Biochemist: What is the target?

Structural biologist: A Mor transcription activator domain-containing protein from Hymenobacter, possibly just one domain of it. The site is mostly helical, with a neighbouring loop, and the binder is a nanobody.

Biochemist: The target sequence is: MKVIDILNQLDEKGQLVALYRSGCINVRTYAYRDVYLRWQTLRASMRYYEDNAGAVRQVAAEMEISVPSVYRAIAGMEKTTEA

The starting nanobody is: QVQLVESGGGLVQPGGSLRLSCAASGSSFDLFIMGWYRQAPGKQRELVAHISGNGRTKYADSVKGRFTISRDNAKNTVYLQMNSLKPEDTAVYYCNERFKLTSSLGRRYPELFDSWGQGTQVTVSS

Here is the predicted structure of the unmutated complex.
């Protein structure tokens, strides 16, 4: 299961904020997830259809972060967690 | 939890220079907008300068041409070079770190994404 899927399930249950407030997950997890969700929204649009790199540049511009930072957030959220 | 530690404040003559530093603990420093704010006694805290993760800068009009903000992402540090200091620059200078959110979660819990240092005193006196 990908990290993003776990975080989305926790958010659907209203548990994600509670885990942050308890210190179980950090602010960087929220930041990475926010970057990833925006990227997914853009790449699903007609404007960035089949243009993943263009969607990355748009996220970077919107959030005023570097392109490598966007790719790091994507990689972090797409990581699988297996025992 | 992020900790921000300012340094470099002090007493300086008008026309002098100081360099403030702010070291941030934690990872993903490059995602954050870093800023310097100042507060003089009896006044509201005001923006001095900020620098985004991709290097874009903004300055208060009162400091343009005299102050320069910069960041070193490898050292998790932001700097404020203050030149041509004036008595009206006297204040406590605060380092700030924030993330520019696009989701509704950030609007519901803004305190989760905005962190402040404890401040460093800058005094410019003749």

What does the site offer?

Structural biologist: The target presents nonpolar side chains such as Val27, Ala31 and Met63 among charged ones such as Arg28, Asp34 and Glu64. Numbering is sequential along each chain, not an antibody scheme. All structures and binding effects here are computed, not measured. We compare each mutant with the working design, the best so far.

Biochemist: In the binder's CDR3, Thr102 touches target Met63 and hydrogen-bonds to Asp34 through backbone and side chain. Is Thr102Ile a good or bad idea for binding?

Structural biologist: Neither, really. Predicted binding holds steady, so we keep Thr102. Isoleucine loses both hydrogen bonds but rests against target Arg38 and Met63, so packing may offset the loss.

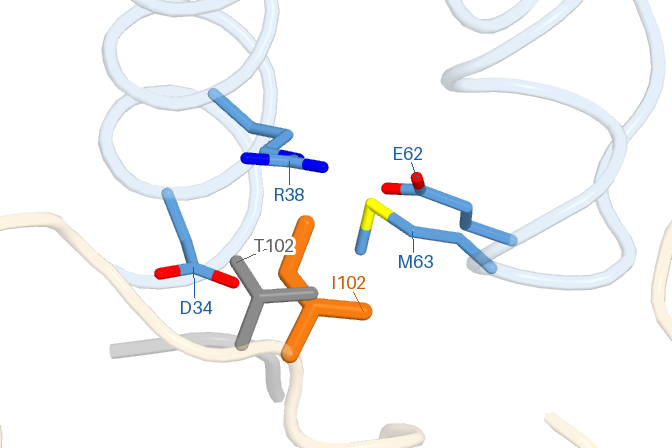
Thr102Ile near target Asp34, Arg38, Glu62 and Met63, with the old side chain gray, the new one orange and target residues blue. These views use one predicted model apiece and draw its polar contacts as dashes; the discussion ignores those that don't recur across predictions.

Biochemist: Ser52 in CDR2 lies against target Glu64, and Phe113 in CDR3 against Val27 and Tyr30. True or false: Ser52Ile with Phe113Trp strengthens binding.

Structural biologist: False; predicted binding gets weaker, and we drop the pair. The mutant has no reliably modelled position on the target. Both replacements are bulkier, so crowding is plausible, but neither can be blamed individually.

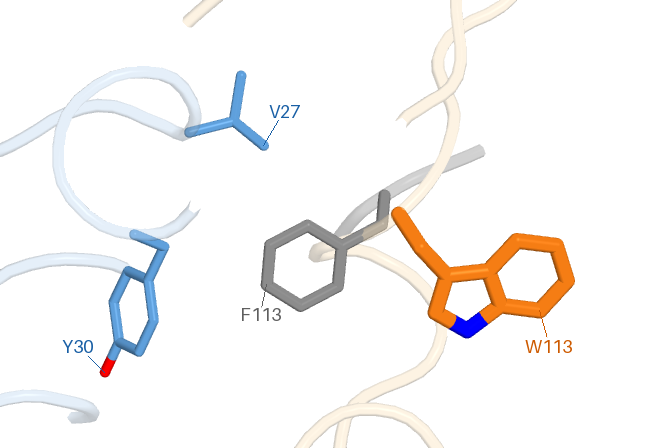
Phe113Trp with target Val27 and Tyr30.

Biochemist: Lys100 in CDR3 touches target Met63 and forms a salt bridge with Glu64. If we swap in Lys100Met, does the binder hold on any differently?

Structural biologist: Not really; the prediction is much as before, so lysine stays. Methionine lies along both target residues, and binder Gln1 gains a hydrogen bond to target Tyr20. The charge seems dispensable when a long side chain still packs there.

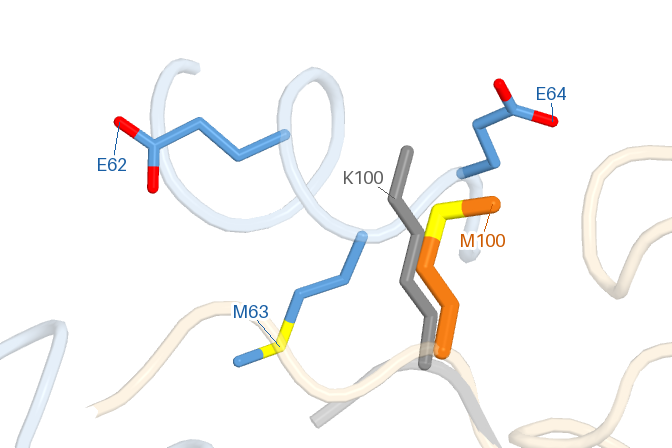
Lys100Met with target Glu62, Met63 and Glu64.

Biochemist: Ser52 contacts target Glu64, while Ser103 in CDR3 hydrogen-bonds to Asp34 through backbone and side chain. Does the Ser52Ala, Ser103Gly mutant lose affinity?

Structural biologist: No, predicted affinity is preserved, and the working design stands. Both new residues only graze their partners. Those hydrogen bonds may be worth little, or one mutation may compensate for the other.

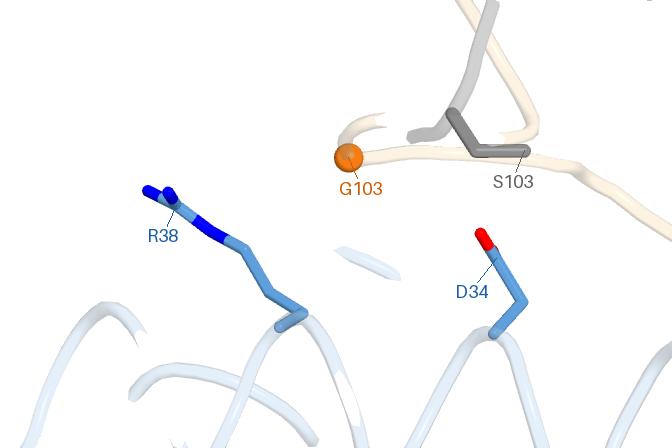
Ser103Gly with target Asp34 and Arg38.

Biochemist: Take Ser52 alone, still against target Glu64. Does Ser52Gly make the association less stable?

Structural biologist: No, the modelled association becomes more stable, and this becomes the working design. Glycine hardly reaches Glu64, but binder Ile33 now packs there. Binder Asp30 gains a salt bridge to target Arg28, and binder Leu31 trades Ile65 for Arg28, although binder Asn54 loses its backbone bond to Glu64. Removing the side chain probably lets the loops settle differently.

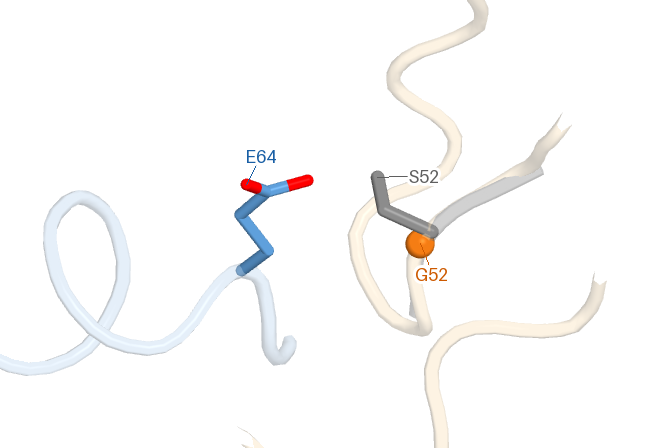
Ser52Gly with target Glu64.

Biochemist: Back to Thr102, hydrogen-bonded to target Asp34 and touching Met63. Should I expect Thr102Val to boost binding?

Structural biologist: No, expect no real change, so threonine remains. Valine keeps the backbone bond and packs against target Arg38, Glu62 and Met63. Again, nonpolar contact seems to make up for the hydroxyl.

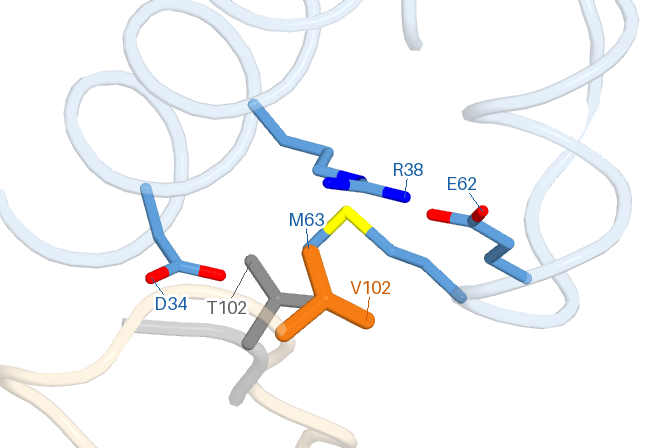
Thr102Val with target Asp34, Arg38, Glu62 and Met63.

Biochemist: Phe99 in CDR3 rests on target Ala31, Asp34, Val35 and Met63. Phe99Ile: good idea or bad?

Structural biologist: Good idea; predicted affinity rises, and we carry it forward. Isoleucine packs only against Ala31, but the binder adjusts around it. Asn54 regains its backbone bond to target Glu64, Thr102 loses its side-chain bond to Asp34 while reaching Glu62, and Leu105 moves from Tyr30 to Leu37. A smaller hydrophobic group may let the loop seat better.

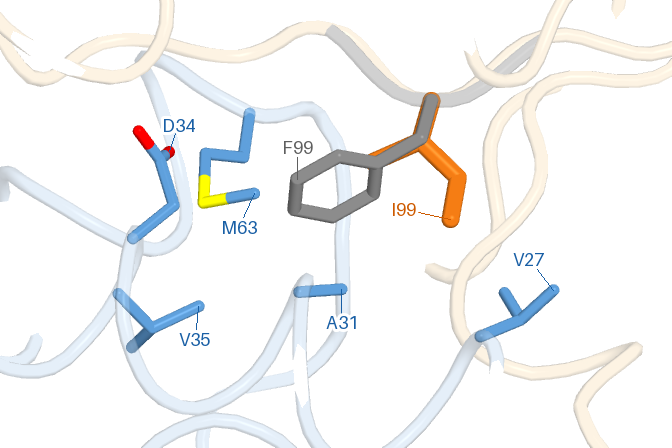
Phe99Ile with target Val27, Ala31, Asp34, Val35 and Met63.

Biochemist: Gly106 in CDR3 just brushes target Asp34. True or false: Gly106Tyr strengthens binding.

Structural biologist: False; computed binding weakens, so glycine stays. Tyrosine hydrogen-bonds to target Arg33, but binder Arg108 loses a salt bridge to Asp11, Leu105 leaves Leu37, and Asn54 loses its backbone bond to Glu64. The ring may displace the loop, costing more than it earns.

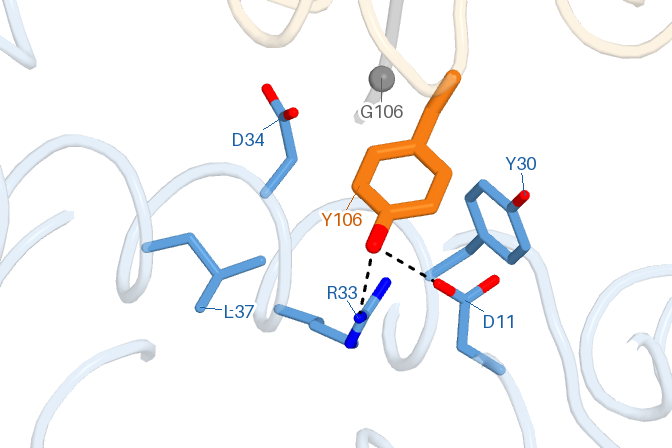
Gly106Tyr with target Asp11, Tyr30, Arg33, Asp34 and Leu37.

Biochemist: Ser28 in CDR1 now only skims target Val27 and Arg28. With Ser28Met, does the binder hold on differently?

Structural biologist: Yes, it is predicted to lose much of its hold, and we keep serine. Methionine packs against target Arg28 and Tyr32. Despite some new contacts elsewhere, the salt bridges from binder Asp30 to target Arg28 and binder Arg108 to target Asp11 disappear. The longer side chain may push the binder out of register.

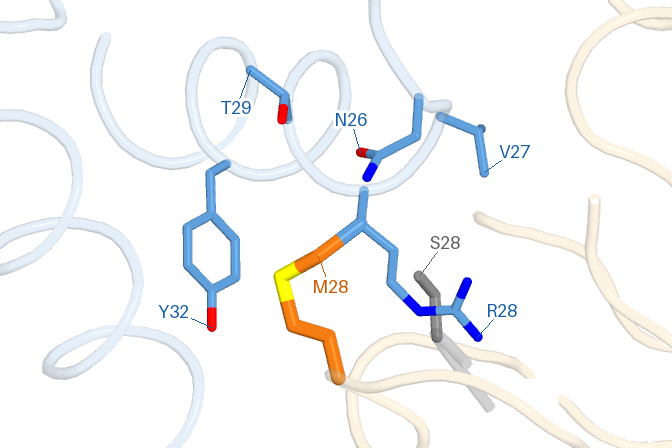
Ser28Met with target Asn26, Val27, Arg28, Thr29 and Tyr32.

Biochemist: In CDR3, Leu105 touches target Leu37 and Tyr109 touches Val17. Does the Leu105His, Tyr109Phe mutant lose affinity?

Structural biologist: No, modelled affinity is about the same, and neither mutation is kept. Histidine makes only glancing contact with target Asp11 and Arg33, while phenylalanine still meets Val17. Neither the leucine contact nor the tyrosine hydroxyl looks essential in this design.

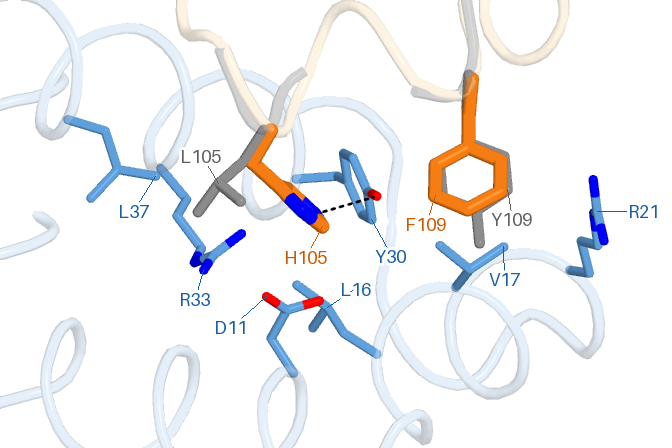
Leu105His and Tyr109Phe with target Asp11, Leu16, Val17, Arg21, Tyr30, Arg33 and Leu37.

Biochemist: Ile99 sits against target Ala31. Does Ile99Thr make the association less stable?

Structural biologist: Yes, far less stable in the prediction, so isoleucine stays. Threonine makes no lasting target contact, and binder Thr102, Leu105 and Leu112 each lose a packing partner, though Leu105 finds target Tyr30. Alongside the phenylalanine result, this suggests a spot suited to a medium-sized nonpolar side chain.

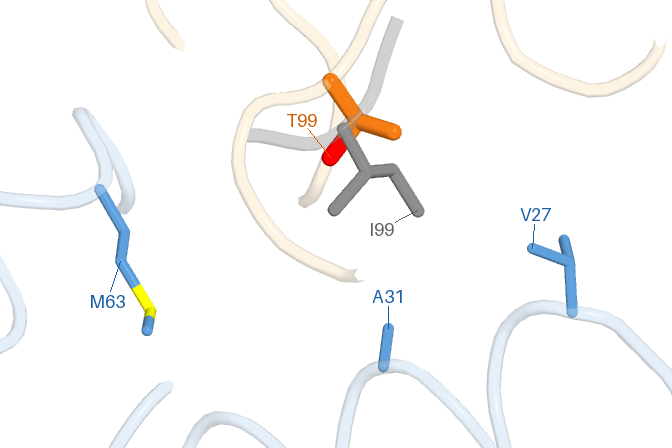
Ile99Thr with target Val27, Ala31 and Met63.

Biochemist: Phe32 in CDR1 leans on target Val27. Should I expect Phe32Asp to boost binding?

Structural biologist: No, expect a steep decline; we keep phenylalanine. Aspartate finds no consistent partner, binder Leu31 shifts from target Arg28 to Ala31 and Ile65, and CDR3 contacts rearrange. A short, charged side chain is probably a poor substitute for a ring covering a valine.

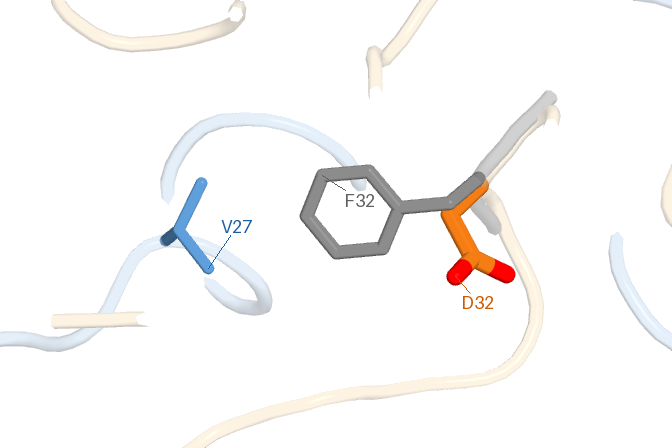
Phe32Asp with target Val27.

Biochemist: Lys100 still touches target Met63 and pairs with Glu64. Is Lys100Pro a good or bad idea?

Structural biologist: Bad idea; predicted binding drops sharply, and lysine remains. Proline keeps the Met63 contact but loses Glu64, and packing shifts along CDR3. Since methionine was tolerated in an earlier design, the likelier cause is proline's short reach or constrained backbone, more than the missing charge.

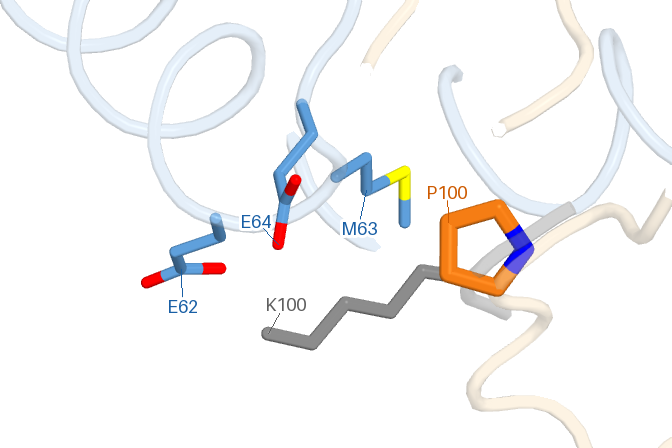
Lys100Pro with target Glu62, Met63 and Glu64.

Biochemist: Thr102 has a backbone bond to target Asp34 and packs against Arg38, Glu62 and Met63. Ser103 bonds to Asp34 through backbone and side chain. True or false: Thr102Val with Ser103Thr strengthens binding.

Structural biologist: True, predicted binding improves, and both join the working design. Val102 preserves those contacts. Thr103 keeps its hydrogen bonds and adds packing against target Asp34, Leu37 and Arg38, while binder Leu105 and Leu112 each lose a contact. Valine alone changed little, which points toward Thr103's extra methyl, but that was before Phe99Ile, so the pair shares the credit.

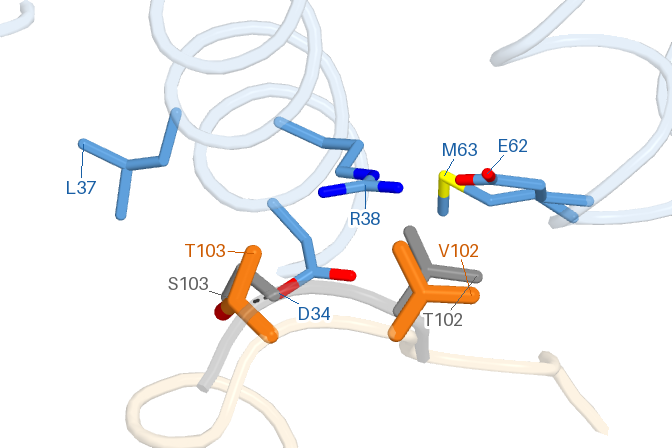
Thr102Val and Ser103Thr with target Asp34, Leu37, Arg38, Glu62 and Met63.

Biochemist: Gly52 is only marginally in contact with target Glu64. If we swap in Gly52Asn, does the hold change?

Structural biologist: Yes, the modelled hold is much weaker, so glycine stays. Asparagine packs against Glu64 and hydrogen-bonds to it, yet binder Asp30 loses its salt bridge to target Arg28, and binder Lys100 leaves Met63. As the serine comparison suggests, leaving room here seems worth more than direct contact.

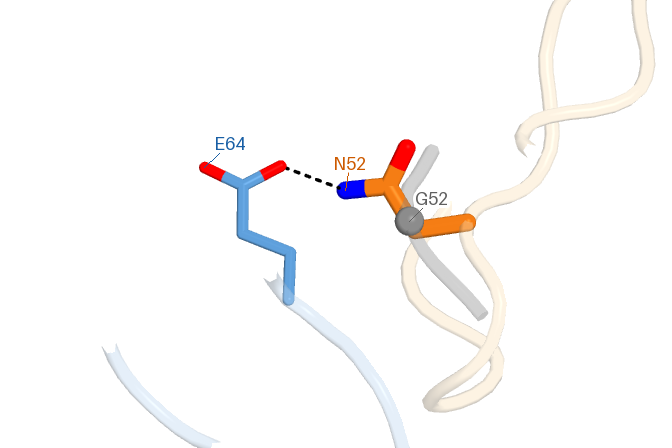
Gly52Asn with target Glu64.

Biochemist: Pro110 in CDR3 has no persistent contact with the target. Does the Pro110Ser mutant lose affinity?

Structural biologist: No, it gains predicted affinity, and we adopt it. Serine also stays clear of the target, but binder Tyr109 now packs against and hydrogen-bonds to target Asp11, and binder Leu105 returns to Leu37. Binder Leu112 loses its backbone bond to Tyr20. The benefit is presumably indirect, with a freer backbone repositioning its neighbours.

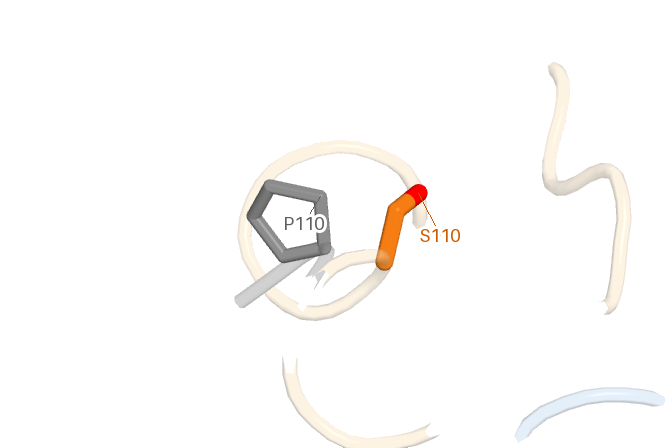
Pro110Ser, with no target residue close enough to be drawn.

Biochemist: Which design is best overall?

Structural biologist: That one, carrying Ser52Gly, Phe99Ile, Thr102Val, Ser103Thr and Pro110Ser. It is predicted to bind far better than the start, with a confidently modelled interface.

Its sequence is: QVQLVESGGGLVQPGGSLRLSCAASGSSFDLFIMGWYRQAPGKQRELVAHIGGNGRTKYADSVKGRFTISRDNAKNTVYLQMNSLKPEDTAVYYCNERIKLVTSLGRRYSELFDSWGQGTQVTVSS

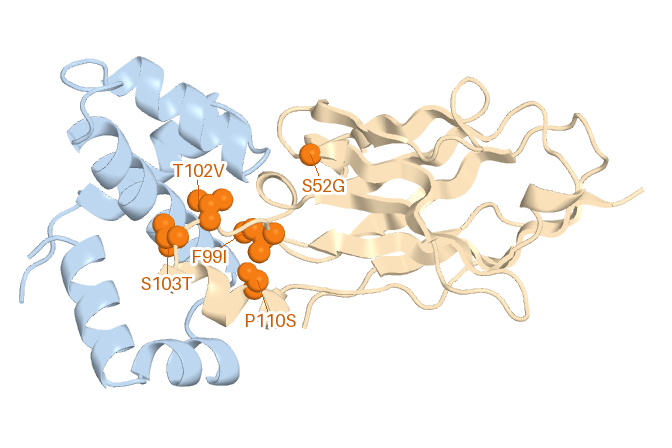
The final complex, with the target pale blue, the binder pale orange and side chains that differ from the start as orange spheres.

Biochemist: So what does this target want from a binder?

Structural biologist: The predictions favor hydrophobic cover for target Val27 and Ala31, supplied by binder Phe32 and a medium-sized Ile99, with Phe113 alongside. Around target Asp34, they favor the branched pair Val102 and Thr103, which combine hydrogen bonding with packing. Target Met63 and Glu64 suit a long side chain at binder position 100, charged or not. Binder Asp30 pairs with target Arg28 and Arg72, and losing the Arg28 bridge accompanies two large predicted declines.

They also favor room to settle, with glycine at binder positions 52 and 106 and serine at 28 and 110. Avoid added bulk at 28, 52 and 106, short polar replacements at 32 and 99, and proline at 100. Here, a new contact is often outweighed by what it disturbs elsewhere.